Editing a minibinder against an IclR family transcriptional regulator

The target is an IclR family transcriptional regulator from Actinomycetes, or possibly one domain of it. The site comprises a loop, the helices on either side of it and a second loop nearby. The binder is a helical miniprotein of 94 residues.

Target sequence: MITRSVKVTEESARGKRGRAMNPRAKAESNARHGLGSLPASDDPAAVTAVRQGGSQTLARGLSALMAVVESADGMTVQDIAKLLDVHRSIAYRVVQTLVEFDLVTQSPDKVYRPGARLAALSESYLPTLRAIAIPAMRELAERVGCTVSLFVAEGDSAVSIAMAEPTTATHHIRFRSGMRTPLDRGAAGYALLAQSPFRDGEPSQVTKARVDGYATSHGEVEEGAHAVAAGFSVPNVRACLNVMTYVEEQAKQAVTEVRDCAALIGERLAAGDLR

Starting binder: SEMRRMIRRFIRLLRRMLKALKKSPKGEIREVIKKYVKAARKLLKEVPKDMPEIRRDLRQFISFLKYALEYGFTRSALMNQVRIFLRLQRQYLS

Modelled complex:
Amino acid sequence: MITRSVKVTEESARGKRGRAMNPRAKAESNARHGLGSLPASDDPAAVTAVRQGGSQTLARGLSALMAVVESADGMTVQDIAKLLDVHRSIAYRVVQTLVEFDLVTQSPDKVYRPGARLAALSESYLPTLRAIAIPAMRELAERVGCTVSLFVAEGDSAVSIAMAEPTTATHHIRFRSGMRTPLDRGAAGYALLAQSPFRDGEPSQVTKARVDGYATSHGEVEEGAHAVAAGFSVPNVRACLNVMTYVEEQAKQAVTEVRDCAALIGERLAAGDLR
Amino acid sequence: SEMRRMIRRFIRLLRRMLKALKKSPKGEIREVIKKYVKAARKLLKEVPKDMPEIRRDLRQFISFLKYALEYGFTRSALMNQVRIFLRLQRQYLS
């Protein structure tokens, strides 16, 4: 099973407020990877992309932040030093910078956990889409018994930006926040491509998704998994809902629910201020 | 500019089609598609040849509508695809 890990900012000279930063060094396109499934990433593509286009000091800070956010029990300075492959004193300075920005916080047991600034940061990312979609996704997850993911298209990737799990959760296939999958295959990819204007010669799976209002796939992203995805209209963003399960009958039964939920979200967005 | 005027004309055509699709009975959806194939071809003839992007988009829209006549889209699926073309044209103006 292969889980993609993945990938922005200003220069490494981030230590001073109000200074203009060189935008060239900060126009990083980052391949977002499945950070939750790879707490100590060994993905050569993710490491290579960071080295080629960015500041190593900033990359260390961001890697530490992502690992703390994904850790169930938090992380110590020792855990972070091991993750970054640096001396403990370097890891401590990295983490203290994150604390000063309120991105992490230290518990009395000297464990670092996600900080309150993360809630504020998340409010600026597609807030109306998330406010409308997430409650609908929670209801959908309960009805179909599968984790529901919200994907958007960025570049050549489908990027997971939210998920909802059913309360009867067993081991489910998940696309953690920031996880990227190829746009040119899998149900989510086809559903997102179906949100672009029709083109002669497009893959038949994309054209079928336009006709059906949903796409399906089997084994194209996750070996053995069945996926169902349905796109919906968002201004300036291509978006879809996706479920994935190893149980074919569960996927077949989810089709109507996924399609109808996507349509409802699209209708609510069209009636709102995002028009 | 002349390009922006043609884009606005295409936008108006797309909005009229959405309105027609929303109000039409199921048995009349094919006639709406046929009507808008004709309207889109007429607009394409009026777009100057030095505007290749809007001409290409109009040709793709016509191809889509002809495909929809063959495959029989549901109302909601057809309206969603028309909205996708509308979103593209609006992006050119922003």
């Amino acid at each position: 099973m292969i889980t993609r890990s993945v990938k922005v900012t200003e220069e490494s000279a981030r230590g001073k407020r109000g200074r203009a930063m060189n935008p060239r060094a900060k126009a990083e396109s980052n391949a977002r990877h499945g950070l939750g499934s790879l707490p100590a990433s060994d993905d050569p593509a993710a490491v290579t992309a960071v080295r080629q286009g960015g500041s190593q000091t900033l990359a260390r800070g961001l890697s530490a932040l992502m690992a703390v956010v994904e850790s169930a029990d938090g992380m110590t300075v020792q855990d972070i030093a091991k993750l970054l492959d640096v001396h403990r004193s370097i890891a401590y300075r990295v983490v203290q910078t994150l604390v000063e920005f309120d991105l992490v916080t230290q518990s009395p047991d000297k464990v670092y956990r996600p900080g309150a600034r993360l809630a504020a940061l998340s409010e600026s990312y597609l807030p109306t889409l998330r406010a409308i979609a997430i409650p609908a996704m929670r209801e959908l997850a309960e009805r179909v018994g599968c984790t529901v993911s919200l994907f958007v298209a960025e570049g050549d990737s489908a990027v997971s930006i939210a998920m909802a799990e059913p309360t009867t959760a067993t081991h489910h296939i998940r696309f953690r926040s920031g996880m990227r999958t190829p746009l040119d295959r899998g149900a989510a990819g086809y559903a997102l491509l179906a949100q672009s204007p029709f083109r002669d010669g497009e893959p038949s799976q994309v054209t079928k998704a336009r006709v059906d209002g949903y796409a399906t796939s089997h084994g194209e992203v996750e070996e053995g998994a069945h996926a169902v995805a349905a796109g919906f209209s968002v201004p300036n963003v291509r978006a879809c809902l996706n479920v994935m399960t190893y149980v074919e009958e569960q996927a077949k039964q989810a089709v109507t629910e996924v399609r109808d939920c996507a349509a409802l979200i699209g209708e609510r967005l069209a009636a709102g201020d995002l028009r | 500019s002349e390009m922006r005027r043609m884009i606005r004309r295409f936008i108006r055509l797309l909005r009229r089609m959405l309105k027609a699709l929303k109000k039409s009975p199921k048995g009349e959806i094919r006639e709406v598609i046929k009507k808008y194939v004709k309207a889109a071809r007429k607009l394409l003839k009026e777009v100057p040849k030095d505007m290749p992007e809007i001409r290409r988009d109009l040709r793709q829209f016509i191809s889509f509508l002809k495909y929809a006549l063959e495959y029989g889209f549901t109302r909601s699926a057809l309206m969603n695809q028309v909205r996708i073309f509308l979103r593209l044209q609006r992006q050119y103006l922003s």

All structures and outcomes described here are computed predictions, unverified by measurement.

On binder helix 3, Q60, S63 and F64 meet the target loop at F198 to D200, while Y67 and the following loop's F73 reach target T207, R210 and V211. On helix 4, Q81, I84, F85 and L88 line target A194 to F198, and R87 reaches target S233. Each candidate is made from the best design so far, called the parent sequence.

The first candidate makes S76->V and I84->V. Binder S76 has no stable partner, while I84 rests on target Q195, S196 and P197. After these edits, the binder is predicted to lose affinity relative to the parent sequence. No reliable pose emerges, so contacts cannot explain the loss or assign it to either edit.

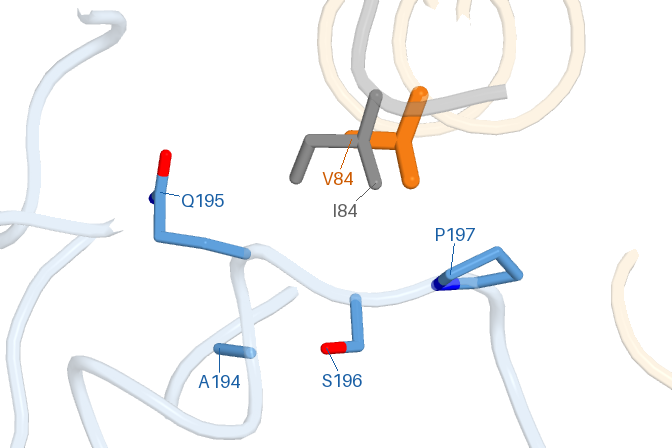
I84->V beside target A194 to P197, with the old side chain gray, the new one orange and target residues blue. Only one of the repeated predictions is pictured each time, with dashes for its possible hydrogen bonds; only those that persist from model to model count as bonds in the text.

Y67->P and I84->P replace the binder residues lying against target T207 and Q195 to P197, respectively. The predicted affinity trails that of the parent sequence by a wide margin, and the binder's placement is uncertain. Proline lacks the backbone hydrogen that helices use for bonding, so these edits plausibly distort both contact helices.

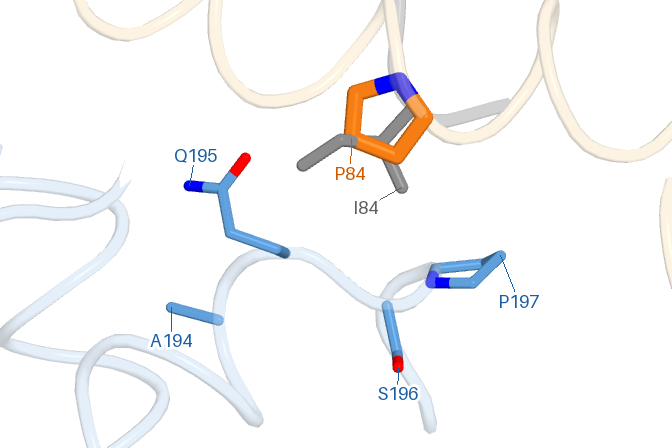
I84->P, laid onto the parent's pose, near target A194 to P197.

F64->I and I84->Q alter the binder's ring against target F198 and its hydrophobic contact with Q195 to P197. This candidate's predicted affinity sinks far below that of the parent sequence, without a dependable pose. Losing an aromatic face and making a packing residue polar could each contribute.

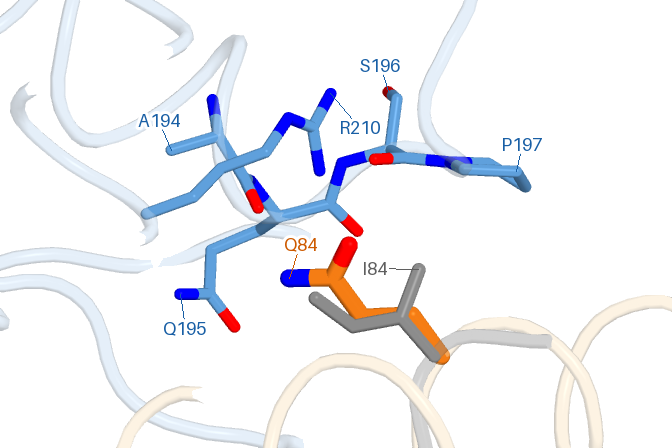
I84->Q, laid onto the parent's pose, near target A194 to P197 and R210.

The next candidate pairs S63->K with S76->V. Binder S63 hydrogen-bonds to target D200, and S76 makes no lasting contact. Against the parent sequence, the pair is predicted to win on binding by a large margin, and both edits are carried forward. K63 forms a salt bridge with target D200, and V76 meets target A263. The pose shifts, bringing binder F64 onto target R210 and V211 and binder Y67 onto V211, while binder F73, F85 and R87 give up some contacts. Charge pairing and new hydrophobic packing probably help, though their shares cannot be separated.

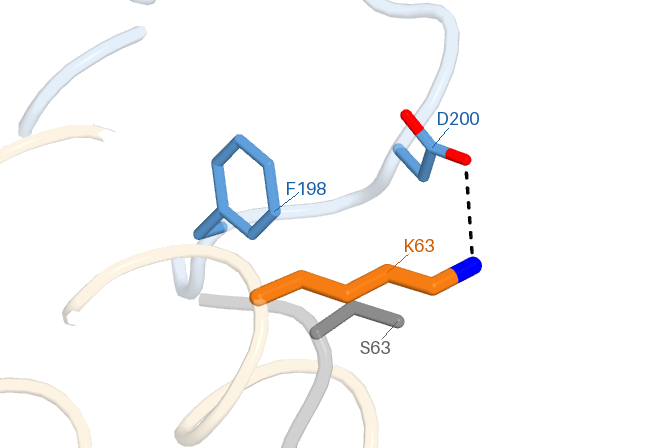
S63->K beside target F198 and D200.

K63->Q and A68->R change that lysine and a binder alanine that grazes target V211. After these edits, the binder is expected to show a large loss in affinity relative to the parent sequence. The pose is unresolved, but glutamine cannot form a salt bridge with target D200, and arginine may crowd V211.

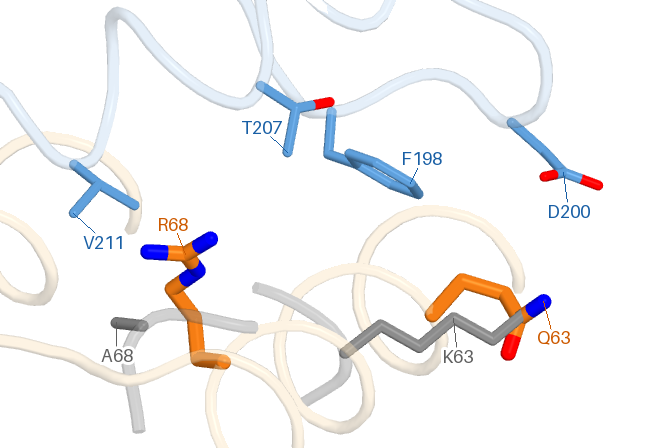
K63->Q and A68->R with target F198, D200, T207 and V211.

R83->Q and I84->L act on helix 4, where R83 forms a salt bridge with target E267 and I84 covers target Q195 to P197. The modelled affinity falls far short of the parent sequence's. L84 keeps the same partners, but Q83 has none, and the binder shifts so that F64 leaves target R210 and V211 and Y67 leaves V211. The missing salt bridge and displaced rings may outweigh new contacts by binder F73 and Q81.

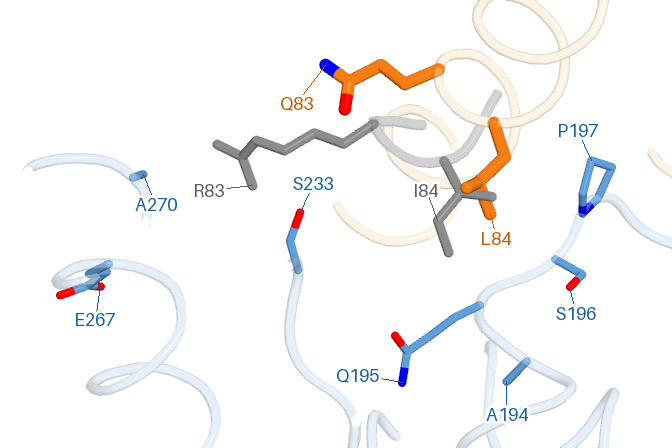
I84->L and R83->Q with target Q195 to P197, S233 and E267.

Next come Y71->V and R87->N. Binder Y71 has no regular partner, whereas R87 hydrogen-bonds to target S233, touches P235 and pairs with D273. This candidate's predicted affinity rises above that of the parent sequence, and both edits are kept. V71 settles on target V211, N87 only brushes target S233, and binder F73 and F85 regain target V211 and P197, respectively. Better hydrophobic packing seems to more than repay the lost polar contacts.

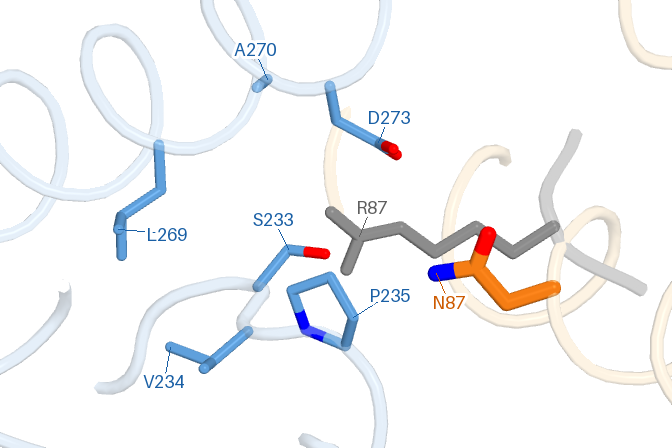
R87->N near target S233, P235 and D273.

L13->I changes a helix 1 residue with no steady hold on the target, and T74->S changes a binder loop residue whose backbone hydrogen-bonds to that of target V211. Against the parent sequence, the pair ties on predicted binding and is not kept. S74 preserves the bond, as expected of an interaction that needs no particular side chain, although binder F85 slips off target P197.

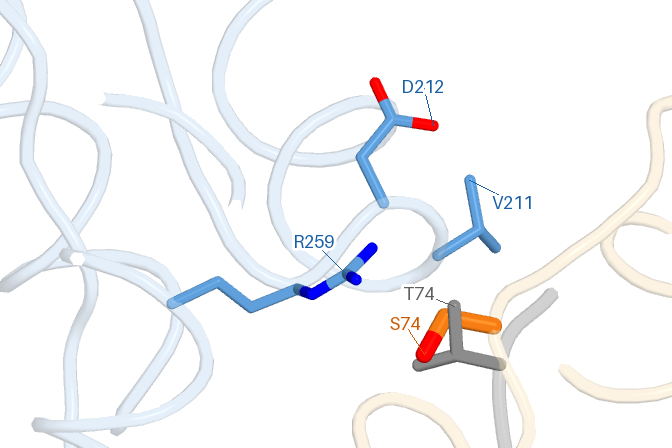
T74->S near target V211, D212 and R259.

F64->Y and F73->L edit two binder rings, the first against target F198, R210 and V211, the second against V211. After these edits, computed affinity drops far below that of the parent sequence. L73 still reaches target V211, but Y64 retains only F198, and binder T74 and A77 lose V211. The added hydroxyl may fit poorly here, and new contacts at target P235 and N236 apparently do not compensate.

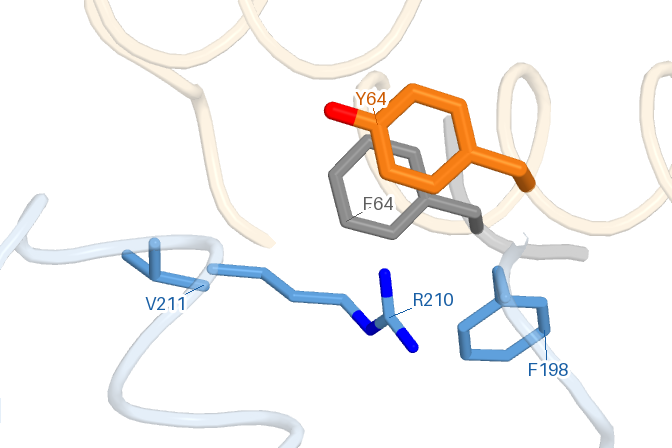
F64->Y with target F198, R210 and V211.

T74->S and I84->V revisit the binder's backbone bond to target V211 and its packing on Q195 to P197. The predicted affinity roughly equals that of the parent sequence, which stays in place. Both interactions survive, while binder N87 gains target P235 and binder R90 pairs with target D273. Valine can apparently serve at position 84, so the first candidate's loss may depend on the surrounding sequence.

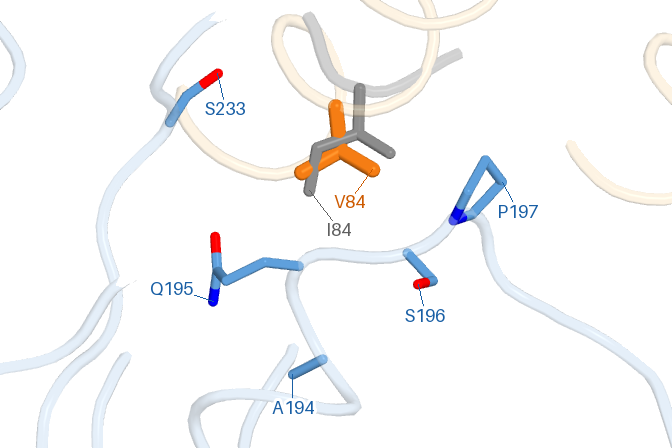
I84->V beside target A194 to P197 and S233.

F64->G and L88->A remove the binder ring spanning target F198, R210 and V211 and shorten the leucine on target P197. This candidate's affinity is predicted to sink far below the parent sequence's, and no trustworthy pose is found. Both edits strip away hydrophobic surface, and glycine may also loosen helix 3.

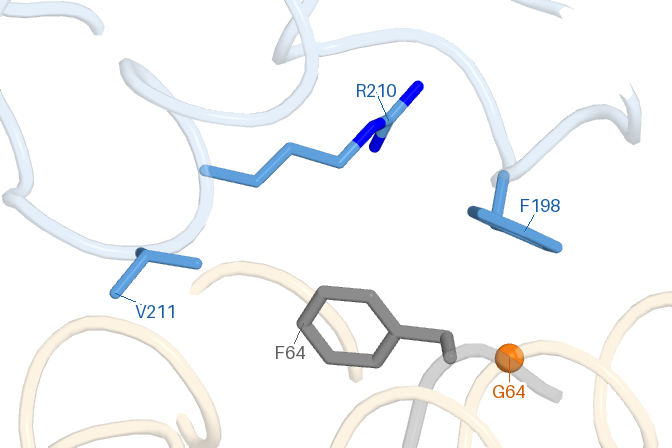
F64->G with target F198, R210 and V211.

R56->W and F73->W replace a binder arginine with no settled contact and the ring against target V211. Against the parent sequence, the pair loses on predicted binding. W56 merely skims target N22, and W73 hardly reaches V211, suggesting that the larger rings add bulk without fitting the surface.

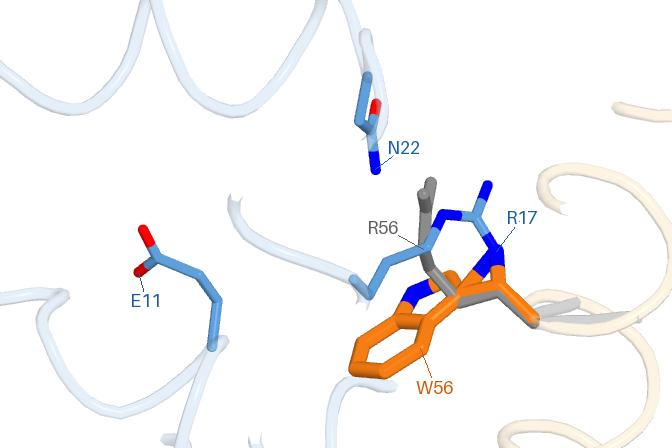
R56->W near target E11, R17 and N22, with the old binder laid onto the new pose.

A77->Y and I84->M change helix 4 residues that sit on target V211 and Q195 to P197, respectively. After these edits, the binder is expected to lose much affinity relative to the parent sequence. Y77 contacts target R210 and V211, M84 loses S196, and in the shifted pose binder F64 leaves R210 and V211 while Y67 leaves T207. The tyrosine may be taking space that F64 needs.

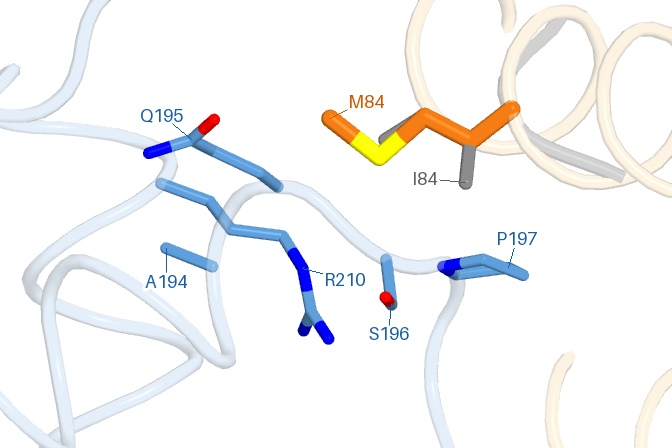
I84->M near target A194 to P197 and R210, with the old binder laid onto the new pose.

Another candidate combines Q60->D and A77->G. Binder Q60 lies along target R199 and bonds to the backbone of D200, while binder A77 touches target V211. The computed affinity about matches that of the parent sequence, so neither edit is kept. D60 forms a salt bridge with target R199 and binder T74 gains target D212, but G77 makes only faint contact and binder F73 loses V211. The gains and losses may cancel.

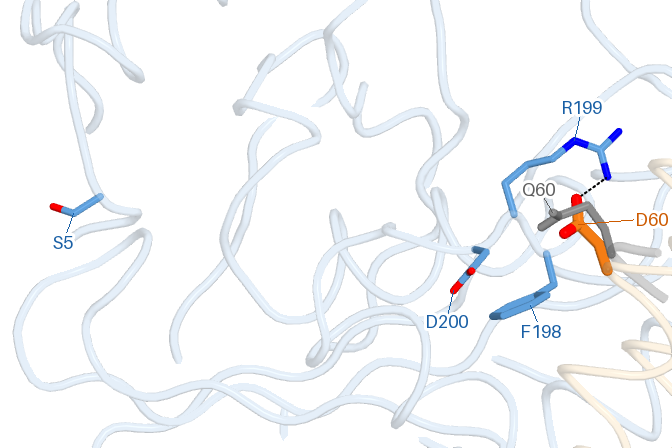
Q60->D with target S5, F198, R199 and D200.

F64->V and N87->L replace the binder ring on target F198, R210 and V211 and the asparagine that brushes target S233. This candidate's predicted affinity falls far below the parent sequence's, with no clear pose. Valine is probably too short to span the surface that phenylalanine covers, though N87->L may contribute.

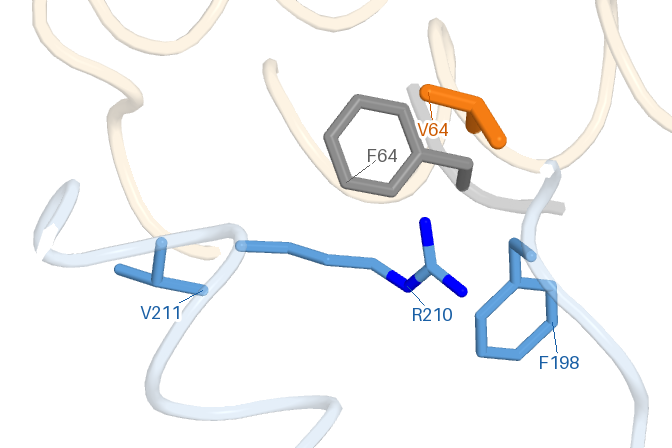
F64->V with target F198, R210 and V211.

N80->D and F85->Q alter a binder asparagine that hydrogen-bonds to target Q195 and the S233 backbone, and a ring lying on target P197 and F198. Against the parent sequence, the pair is predicted to lose on binding. D80 has no stable partner, and Q85 keeps only P197. The pose shifts, costing binder F64 its hold on target R210 and V211 and binder T74 its backbone bond. Losing both a hydrogen bond donor and an aromatic face may unseat helix 4.

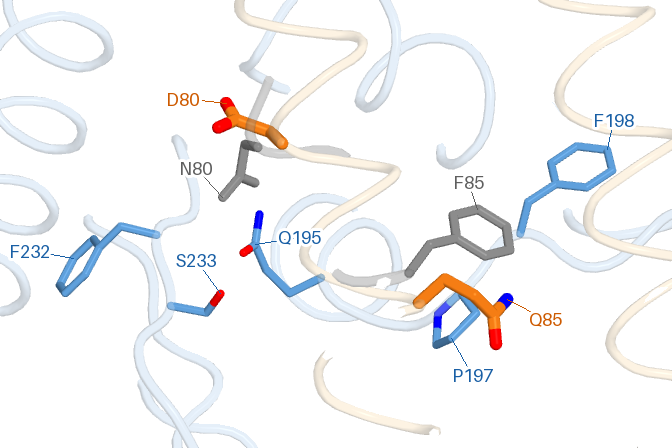
F85->Q and N80->D with target Q195, P197, F198, F232 and S233.

The best design carries S63->K, Y71->V, S76->V and R87->N. It is predicted to bind far better than the starting binder, with a confidently modelled interface.

Final binder: SEMRRMIRRFIRLLRRMLKALKKSPKGEIREVIKKYVKAARKLLKEVPKDMPEIRRDLRQFIKFLKYALEVGFTRVALMNQVRIFLNLQRQYLS

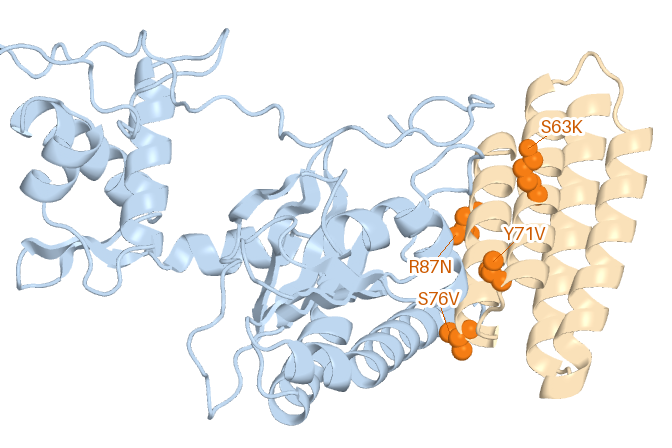
The final complex, with the target pale blue, the binder pale orange and side chains that differ from the start as orange spheres.

The predictions favor hydrophobic cover over target P197, F198 and V211, though paired edits make each position's role an inference. They favor phenylalanine at binder position 64, spanning target F198, R210 and V211, since every candidate that replaces it fares far worse. Binder Y67, V71, F73 and a small residue at 77 surround target V211, with threonine or serine at 74 supplying a backbone bond. Around target P197, the preference is for binder F85, L88 and isoleucine at 84, where valine is tolerated in the improved binder.

Among polar contacts, the predictions favor binder K63 opposite target D200, N80 bonding to target Q195 and S233, and glutamine or aspartate at 60 beside target R199. Binder Q81 and Q91 also form hydrogen bonds but are never edited, and arginine at 87 appears dispensable. The predictions argue against proline in the contact helices, bulkier residues at binder positions 68, 73 and 77, and polar replacements at 84 and 85.